The target is a bacterial nucleotidyltransferase: MLTLRQILDRIQAHKASLRKKYNIRSIAVFGSYVRQEQSSKSDIDVLVEFERPPGLDFVDLADELEVIVGAPVDLVSRGALSQRGYESIAPDLRYV

The starting binder is a nanobody, numbered sequentially along its chain: QVQLVESGGGPVEAGGSLRLSCAASGRRVKYLDVAWFRQAPGKEREFLSVLSWRLNITSIADSVKGRFTMSRDPAKITVYLQMNGLKPEDTAVYYCAAGYDVSYDSRGDPSQYSDWGQGTQVTVSS

This is the structural model for those sequences.
């Protein structure tokens, strides 16, 4: 089972490329992996903020992140969250 | 990118109820935001509701809040629009539409949705 540190390190190694390719402002991990509540069935929750709306690039980014980390990813963008939705995850955010 | 198939439309008397279905298939369905719009003759498309599949969260337009609700069946990859207390002014073609990670603030904008169903007619008689 991957650790939070391994996940963060893997994303960090590709961060510059991902930012350029997908116009990403920030990437963070949250959810069960950050709270140390993950199981072998847990997806890795990832919050991304784009500089501009991603269109189909959103799905391509999700696929690429799964390859990078080697495990299932649940990707969500800041733009898709209401302020209340963002506030609910904000305490758990670990930025890469 | 995705196929959307609406069903459940038809004639109904005022005060009645209908449940519309939208079956989705295609790439990475779990990331879809699926919306209901309607269009009466001579009018622009009107946003009714959207469900974020990944987040399992719905937004309902104020104009139909309390009468229309949205739900899903994950096993069938289907969203529903339950319409209660129907009025003649609800007569329209109802469309489902899908997009990936639709912006929360722009969720009522049809241009946010890349894939559209064929539409299903709802006709509410007096």
């Amino acid at each position: 089972m991957l650790t939070l540190r391994q996940i963060l390190d893997r994303i960090q190694a590709h961060k510059a490329s991902l930012r350029k390719k997908y116009n990403i402002r920030s990437i963070a991990v949250f959810g069960s992996y950050v709270r140390q509540e993950q199981s072998s069935k847990s997806d890795i929750d990832v919050l991304v903020e784009f500089e501009r709306p991603p269109g189909l690039d959103f799905v391509d980014l999700a696929d690429e992140l799964e390859v990078i980390v080697g495990a299932p990813v649940d990707l969500v963008s800041r733009g898709a969250l209401s302020q209340r939705g963002y506030e609910s995850i904000a305490p758990d955010l670990r930025y890469v | 990118q995705v196929q959307l198939v609406e069903s459940g439309g038809g004639p109904v008397e005022a005060g009645g109820s209908l449940r519309l279905s939208c079956a989705a298939s295609g790439r990475r369905v779990k990331y879809l935001d699926v919306a209901w719009f309607r269009q009466a003759p001579g009018k622009e498309r009107e946003f009714l509701s959207v469900l974020s599949w990944r987040l399992n969260i719905t937004s309902i337009a104020d104009s139909v809040k309390g009468r229309f609700t949205m739900s899903r069946d994950p096993a069938k990859i289907t969203v529903y629009l339950q319409m209660n207390g129907l009025k003649p002014e609800d007569t329209a073609v109802y469309y489902c539409a899908a997009g990936y990670d639709v912006s929360y603030d722009s969720r009522g904008d049809p241009s946010q949705y890349s894939d559209w169903g064929q539409g299903t007619q709802v006709t509410v008689s007096s």

All structures and binding changes here are computed predictions, not experimental observations.

## Design 1

Q: Does K30R/Y31F/R54T/L55F affect how the binder binds the target?

A: It seems to: predicted binding weakens greatly, and the starting design remains the template. In CDR1, Y31 hydrogen-bonds to the backbone of target V73 and L75, which phenylalanine, lacking the hydroxyl, cannot do. In CDR2, T54 loses arginine's salt bridge to target D45. R30 adds a bridge to target E66 and F55 packs on target F30 and V76, but the polar losses may outweigh these gains.

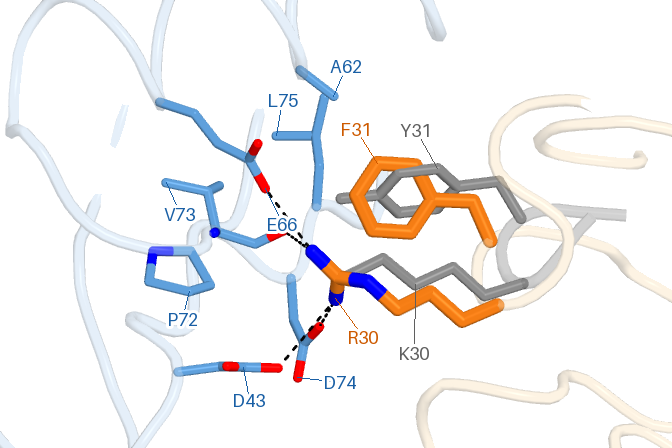
Binder edits Y31F and K30R near target D43, E66, V73, D74 and L75, with old side chains gray, new ones orange and target residues blue. These views use one predicted model apiece and draw its polar contacts as dashes; the text follows the consensus of the predictions, so the two can differ.

## Design 2

Q: What does L55F/S103P do to affinity for the target?

A: It raises predicted affinity, and this becomes the template. L55 only grazes the target, whereas the larger F55 rests against target V76. In CDR3, P103 makes little contact, like the serine before it, but may stiffen the loop. The gain comes even though binder K30 loses its links to target D43 and V73, and binder R54 its bridge to D45.

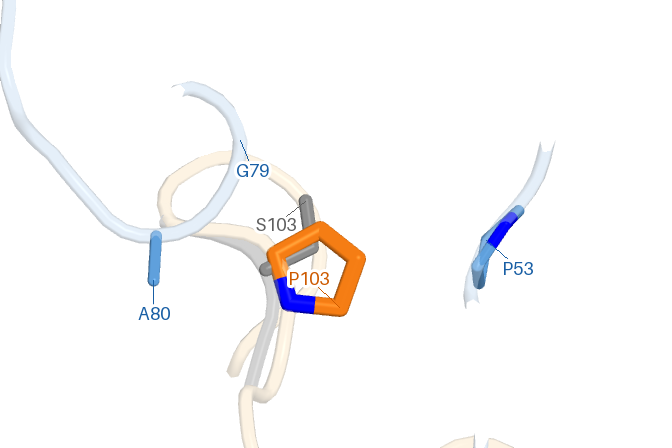
Binder edit S103P beside target P53, G79 and A80.

## Design 3

Q: If we introduce R28T/Y100F, should we expect the binder to improve?

A: No, expect a large decline, so the template stays. In CDR1, R28 lies against target V59 and pairs with the acidic D63 and E66. The short, neutral T28 makes no lasting contact, and neighboring R27 also loses its bridge to D63. In CDR3, F100 keeps tyrosine's packing on target L56 and V59, so the lost charge pairs are the more visible explanation.

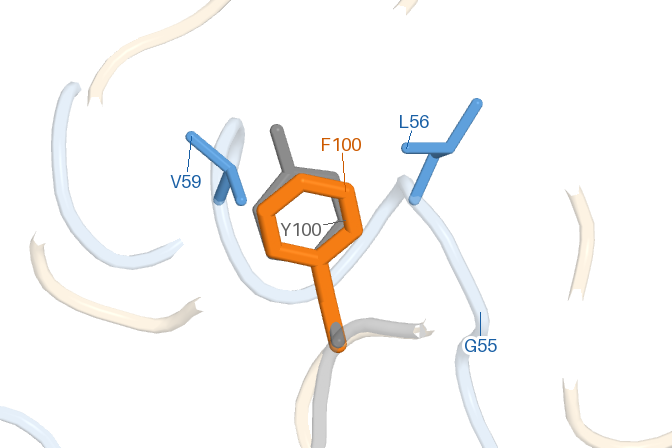
Binder edit Y100F beside target G55, L56 and V59.

## Design 4

Q: Would the R28A/P103N variant bind less well than the template?

A: Yes, it is predicted to bind less well and is set aside. A28 still touches target V59 but cannot pair with D63 or E66, and binder R54 loses its bridge to target D74. N103, like proline, only brushes the target. Lost salt bridges and perhaps a looser CDR3 could both contribute.

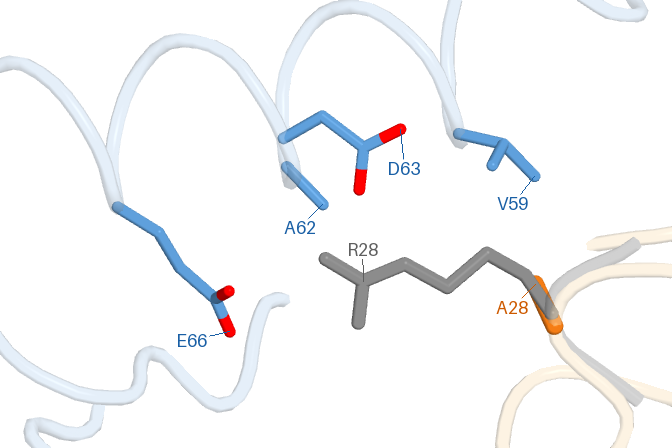
Binder edit R28A beside target V59, A62, D63 and E66.

## Design 5

Q: Does R28H/R54L affect how the binder binds?

A: It doesn't appear to: predicted binding is about the same, and the template stays. H28 keeps the packing on target V59 and replaces arginine's salt bridges with a hydrogen bond to D63. L54 gives up arginine's bonds to target D74 and the L75 backbone, but binder K30 now pairs with D74 and bonds to the V73 backbone. These substitute contacts may cover the losses.

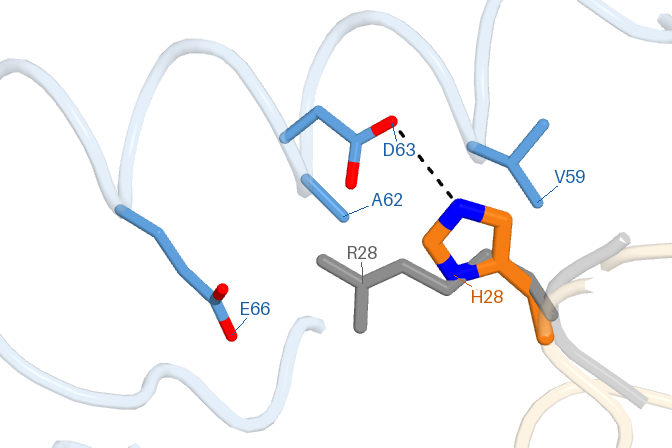
Binder edit R28H beside target V59, A62, D63 and E66.

## Design 6

Q: What does W53L/F55G/D101S/Y104R do to affinity?

A: It raises predicted affinity, and all four edits enter the template. Binder position 53 makes no steady contact before or after, and glycine at 55 gives up the packing on target V76. In CDR3, S101 stays against target F58 but loses aspartate's hydrogen bond to S77. R104 keeps tyrosine's backbone bond to target G79 and its packing on A80, L81 and S82.

Binder Y100 now also reaches target F58, and P103 settles on target P53. A better-seated CDR3, or a more positive binder facing an acidic surface, might explain the gain, but no single edit can be credited.

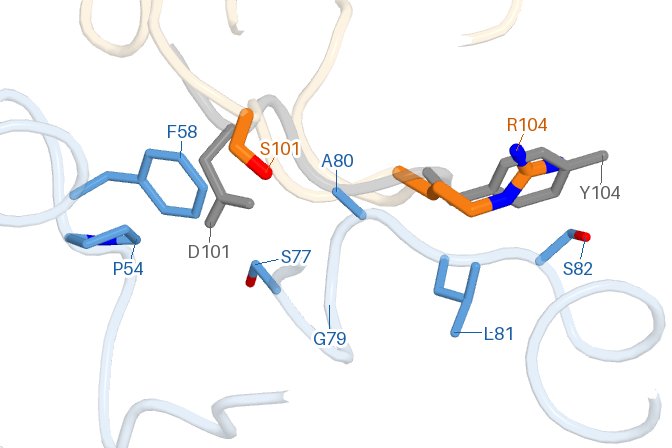
Binder edits Y104R and D101S near target F58, S77, G79, A80, L81 and S82.

## Design 7

Q: Should we expect R27F/P103K to improve the binder?

A: No, expect a steep decline, and the template is kept. The variant has no reliable modelled placement, so its contacts are unknown. In the template, R27 lies on target V59 and pairs with D60 and D63, charges that phenylalanine cannot balance. Lysine at 103 also removes the proline resting on target P53.

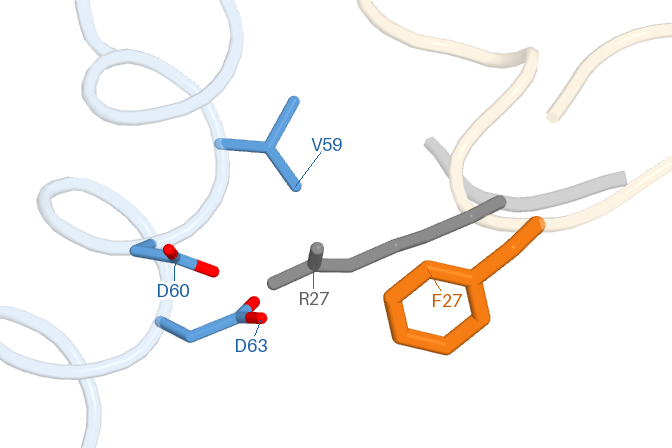
Binder edit R27F beside target V59, D60 and D63.

## Design 8

Q: Would S101T/R104M bind less well than the template?

A: Yes, the prediction is weaker binding, so neither edit is kept. T101 adds a contact with target A80 to the one with F58, and M104 reproduces arginine's contacts from target G79 to S82. The contacts do not explain the decline; the lost positive charge or threonine's branching might.

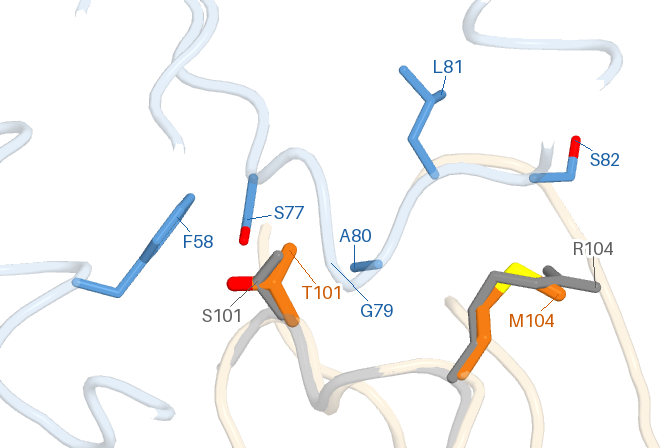
Binder edits R104M and S101T near target F58, S77, G79, A80, L81 and S82.

## Design 9

Q: Does K30R/Y31F/Y100F/R104F affect binding?

A: It seems to: modelled binding weakens sharply, and the template stands. F100 and F104 preserve their predecessors' contacts, and R30 gains a salt bridge to target E66. F31, however, loses tyrosine's hydrogen bonds to the target V73 and L75 backbone and its packing on A62 and L75. As in design 1, the missing hydroxyl is a likely cause, though it is not tested alone.

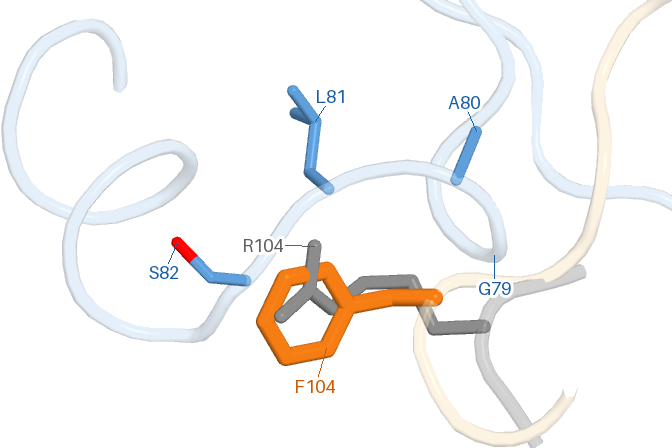
Binder edit R104F beside target G79, A80, L81 and S82.

## Design 10

Q: What does R27T/Y31L/R54V/Y100R do to affinity?

A: It greatly lowers predicted affinity, leaving the template in place. No dependable pose emerges. The edits remove the arginines that pair with target D60, D63 and D74, take away Y31's ring and hydroxyl, and put a charge where Y100 covers the hydrophobic target residues L56, F58 and V59. Any of these could be costly.

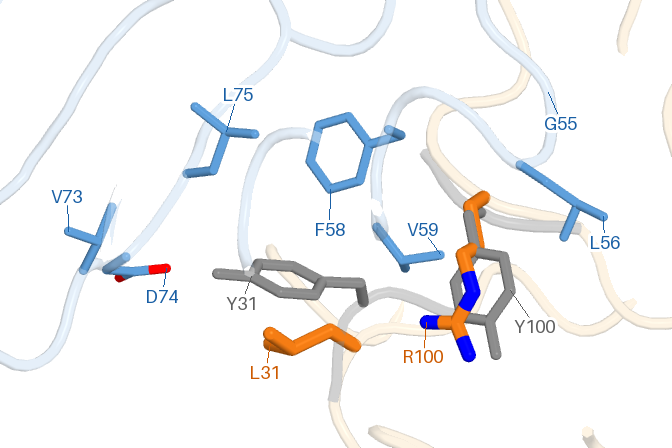
Binder edits Y31L and Y100R, laid onto the template's pose, near target L56, F58, V59, V73 and L75.

## Design 11

Q: If we introduce R27S/Y31D, should we expect improvement?

A: No, expect a large decline; the template is unchanged. The binder's position is again uncertain. Serine cannot replace R27's salt bridges to target D60 and D63. Aspartate at 31 would trade a ring packed on target F58, A62 and L75 for a negative charge near target D74, probably a poor match.

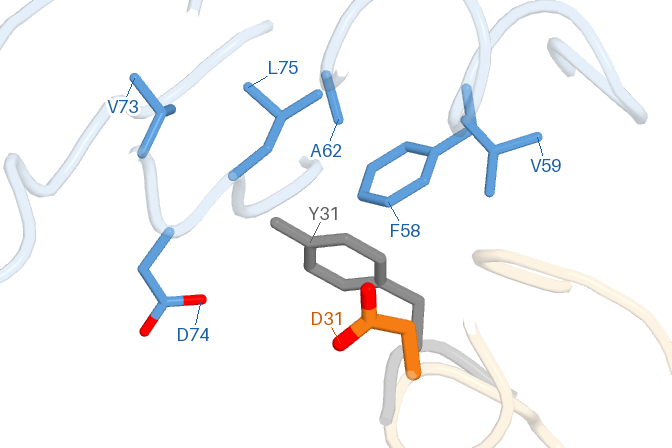
Binder edit Y31D, laid onto the template's pose, near target F58, A62, V73, D74 and L75.

## Design 12

Q: Would Y100V/R107V bind less well than the template?

A: Yes, far less well by prediction, so it is dropped. V100 still touches target F58 and V59 but no longer reaches L56, suggesting that this patch needs a larger side chain. Position 107 in CDR3 has no steady target contact either way, though losing its charge could matter indirectly.

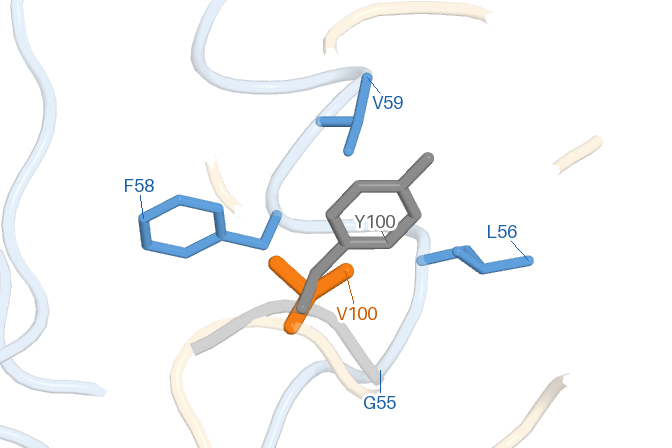
Binder edit Y100V beside target G55, L56, F58 and V59.

## Design 13

Q: Does Y31I/S101T affect how the binder binds?

A: It seems to: predicted binding falls steeply, and the template stays. The variant cannot be placed with confidence. Isoleucine is hydrophobic but has neither tyrosine's reach nor a hydroxyl for the target V73 and L75 backbone. S101T, beside target F58, left a defined pose in design 8, which points to Y31I as the more disruptive edit.

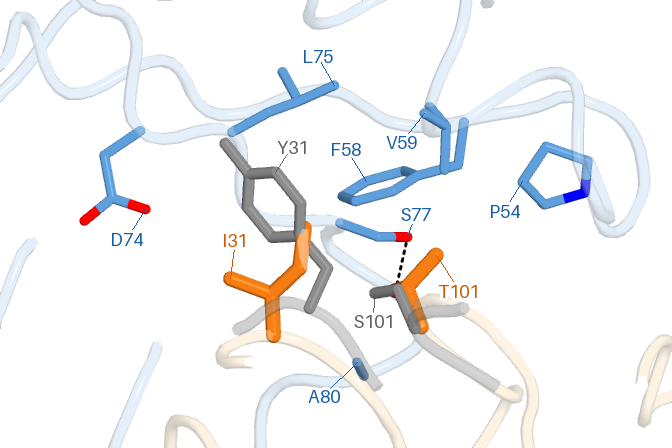
Binder edits Y31I and S101T near target F58, V59, D74, L75, S77 and A80.

## Design 14

Q: What does Y31H/Y100F do to affinity?

A: It lowers predicted affinity greatly, and neither edit is kept. There is no trustworthy pose to inspect. Histidine is aromatic and can hydrogen-bond, but may be too short to reach the target backbone as Y31 does. F100 kept its packing on target L56 and V59 earlier, yet every design carrying it has fared poorly, so it may share the blame.

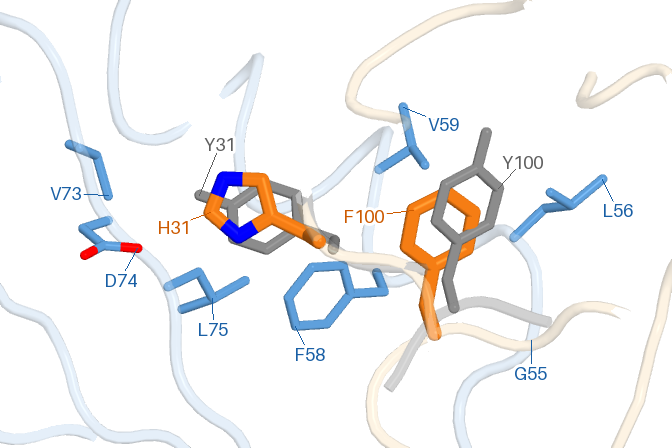
Binder edits Y31H and Y100F near target L56, F58, V59, V73 and L75.

## Design 15

Q: Should we expect S101D/R104Y/R107F/Q112R to improve the binder?

A: No, expect a decline, so the template holds. D101 regains the hydrogen bond to target S77, and Y104 makes the same contacts as arginine. F107 has no steady contact, while R112 in CDR3 rests on target P53 as glutamine did. The contacts offer no explanation, but the loop becomes less positive overall, which may suit this acidic target less.

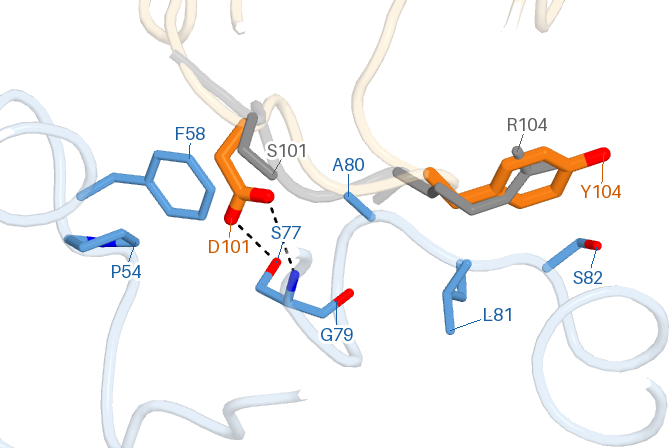
Binder edits R104Y and S101D near target F58, S77, G79, A80, L81 and S82.

## Design 16

Q: Would R27Y/R54F bind less well than the template?

A: Yes, it is predicted to bind much less well and is discarded. Y27 packs on target V59 and hydrogen-bonds to D63, but the salt bridges to D60 and D63 are gone. F54 packs on target V76 in place of arginine's bonds to D74 and the L75 backbone. Since design 5 tolerated a hydrophobic residue at 54, the lost charge at 27 is the likelier cause.

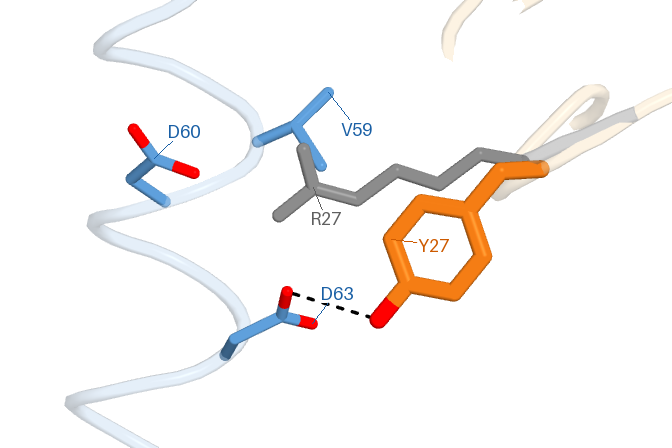
Binder edit R27Y beside target V59, D60 and D63.

## Design 17

Q: Does R54H/G55F affect how the binder binds?

A: It seems to: predicted binding improves, and this becomes the template. H54 gives up arginine's salt bridge and backbone bond but hydrogen-bonds to target D74, which binder K30 now pairs with. F55 packs on target V76 and L81, where glycine offered nothing. The pair plausibly covers more hydrophobic surface while keeping D74 satisfied.

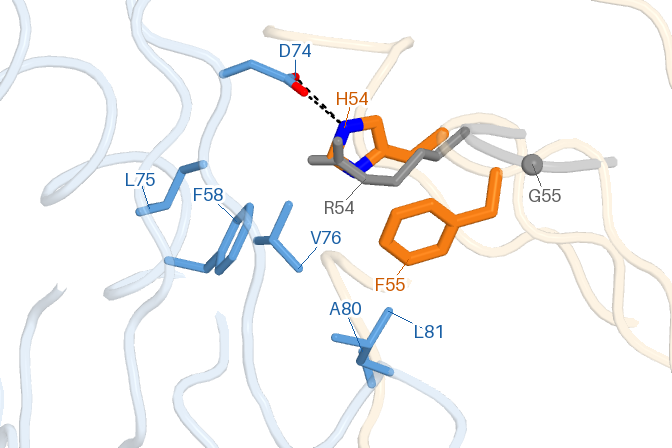
Binder edits R54H and G55F near target D74, L75, V76 and L81.

## Design 18

Q: What does R27M/K30I do to affinity?

A: It lowers predicted affinity, so the template stays. R27 pairs with target D60 and D63, and K30 with D74, whereas neither hydrophobic replacement holds any steady contact. Leaving those acids without their positive partners probably accounts for the loss.

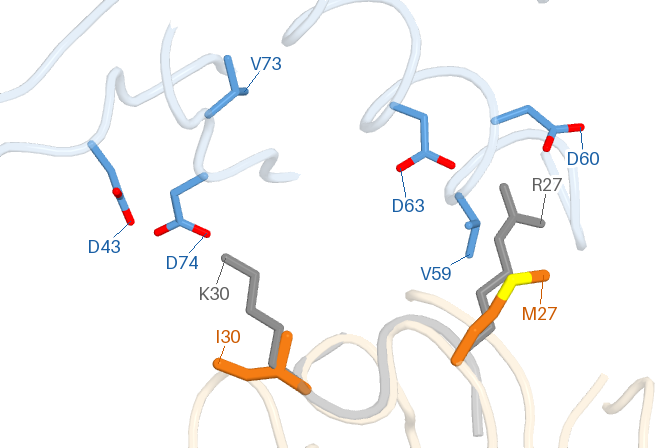
Binder edits R27M and K30I near target V59, D60, D63 and D74.

## Design 19

Q: If we introduce S101F/R104K, should we expect improvement?

A: No, expect a large decline, and the template is retained. F101 extends serine's contact with target F58 to V76, S77 and A80. K104 keeps the backbone bond to target G79 but loses the packing on A80, L81 and S82. Binder K30 also loses target D74, and Y31 loses A62. The bulky ring may be pushing the binder out of position.

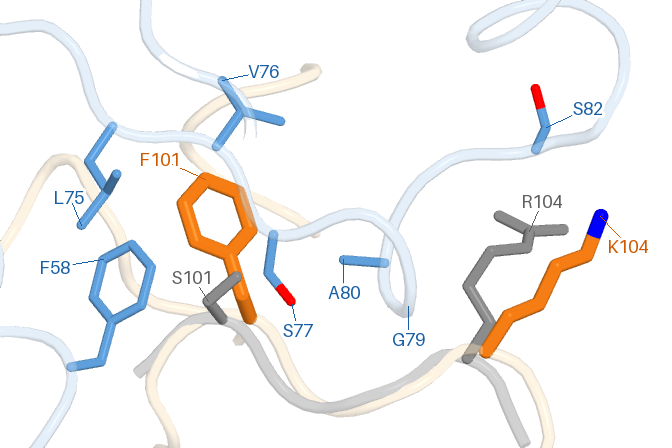
Binder edits R104K and S101F near target F58, V76, S77, G79, A80 and S82.

## What this target wants

The best overall is design 17, carrying W53L/R54H/L55F/D101S/S103P/Y104R and predicted to bind far better than the start: QVQLVESGGGPVEAGGSLRLSCAASGRRVKYLDVAWFRQAPGKEREFLSVLSLHFNITSIADSVKGRFTMSRDPAKITVYLQMNGLKPEDTAVYYCAAGYSVPRDSRGDPSQYSDWGQGTQVTVSS

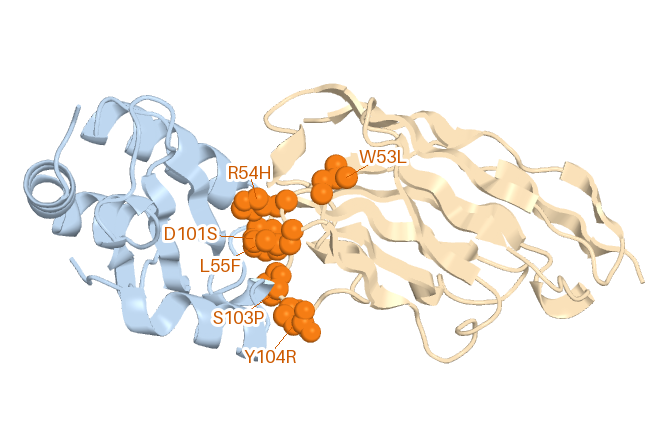
The final complex, with the target pale blue, the binder pale orange and side chains that differ from the start as orange spheres.

The edits were all made in groups, so these preferences are inferences. The predictions favor a hydrophobic core flanked by positive charge. Binder Y31 packs on target F58, A62 and L75 while bonding to the backbone, and Y100 covers target L56, F58 and V59. Every design replacing either tyrosine fares far worse.

In CDR1, they favor R27 and R28 facing target D60, D63 and E66, and K30 facing D74. Histidine is tolerated at 28 in one combination, but every design replacing R27 declines. CDR2 is more adaptable, with a polar H54 beside target D74 and an aromatic F55 on V76 and L81 doing best.

In CDR3, they favor a small serine at 101, proline at 103 against target P53, and arginine at 104, lying along target A80 to S82 with its backbone bonded to G79. They argue against removing CDR1's positive charges, losing either tyrosine or crowding position 101, even when a replacement adds contacts of its own.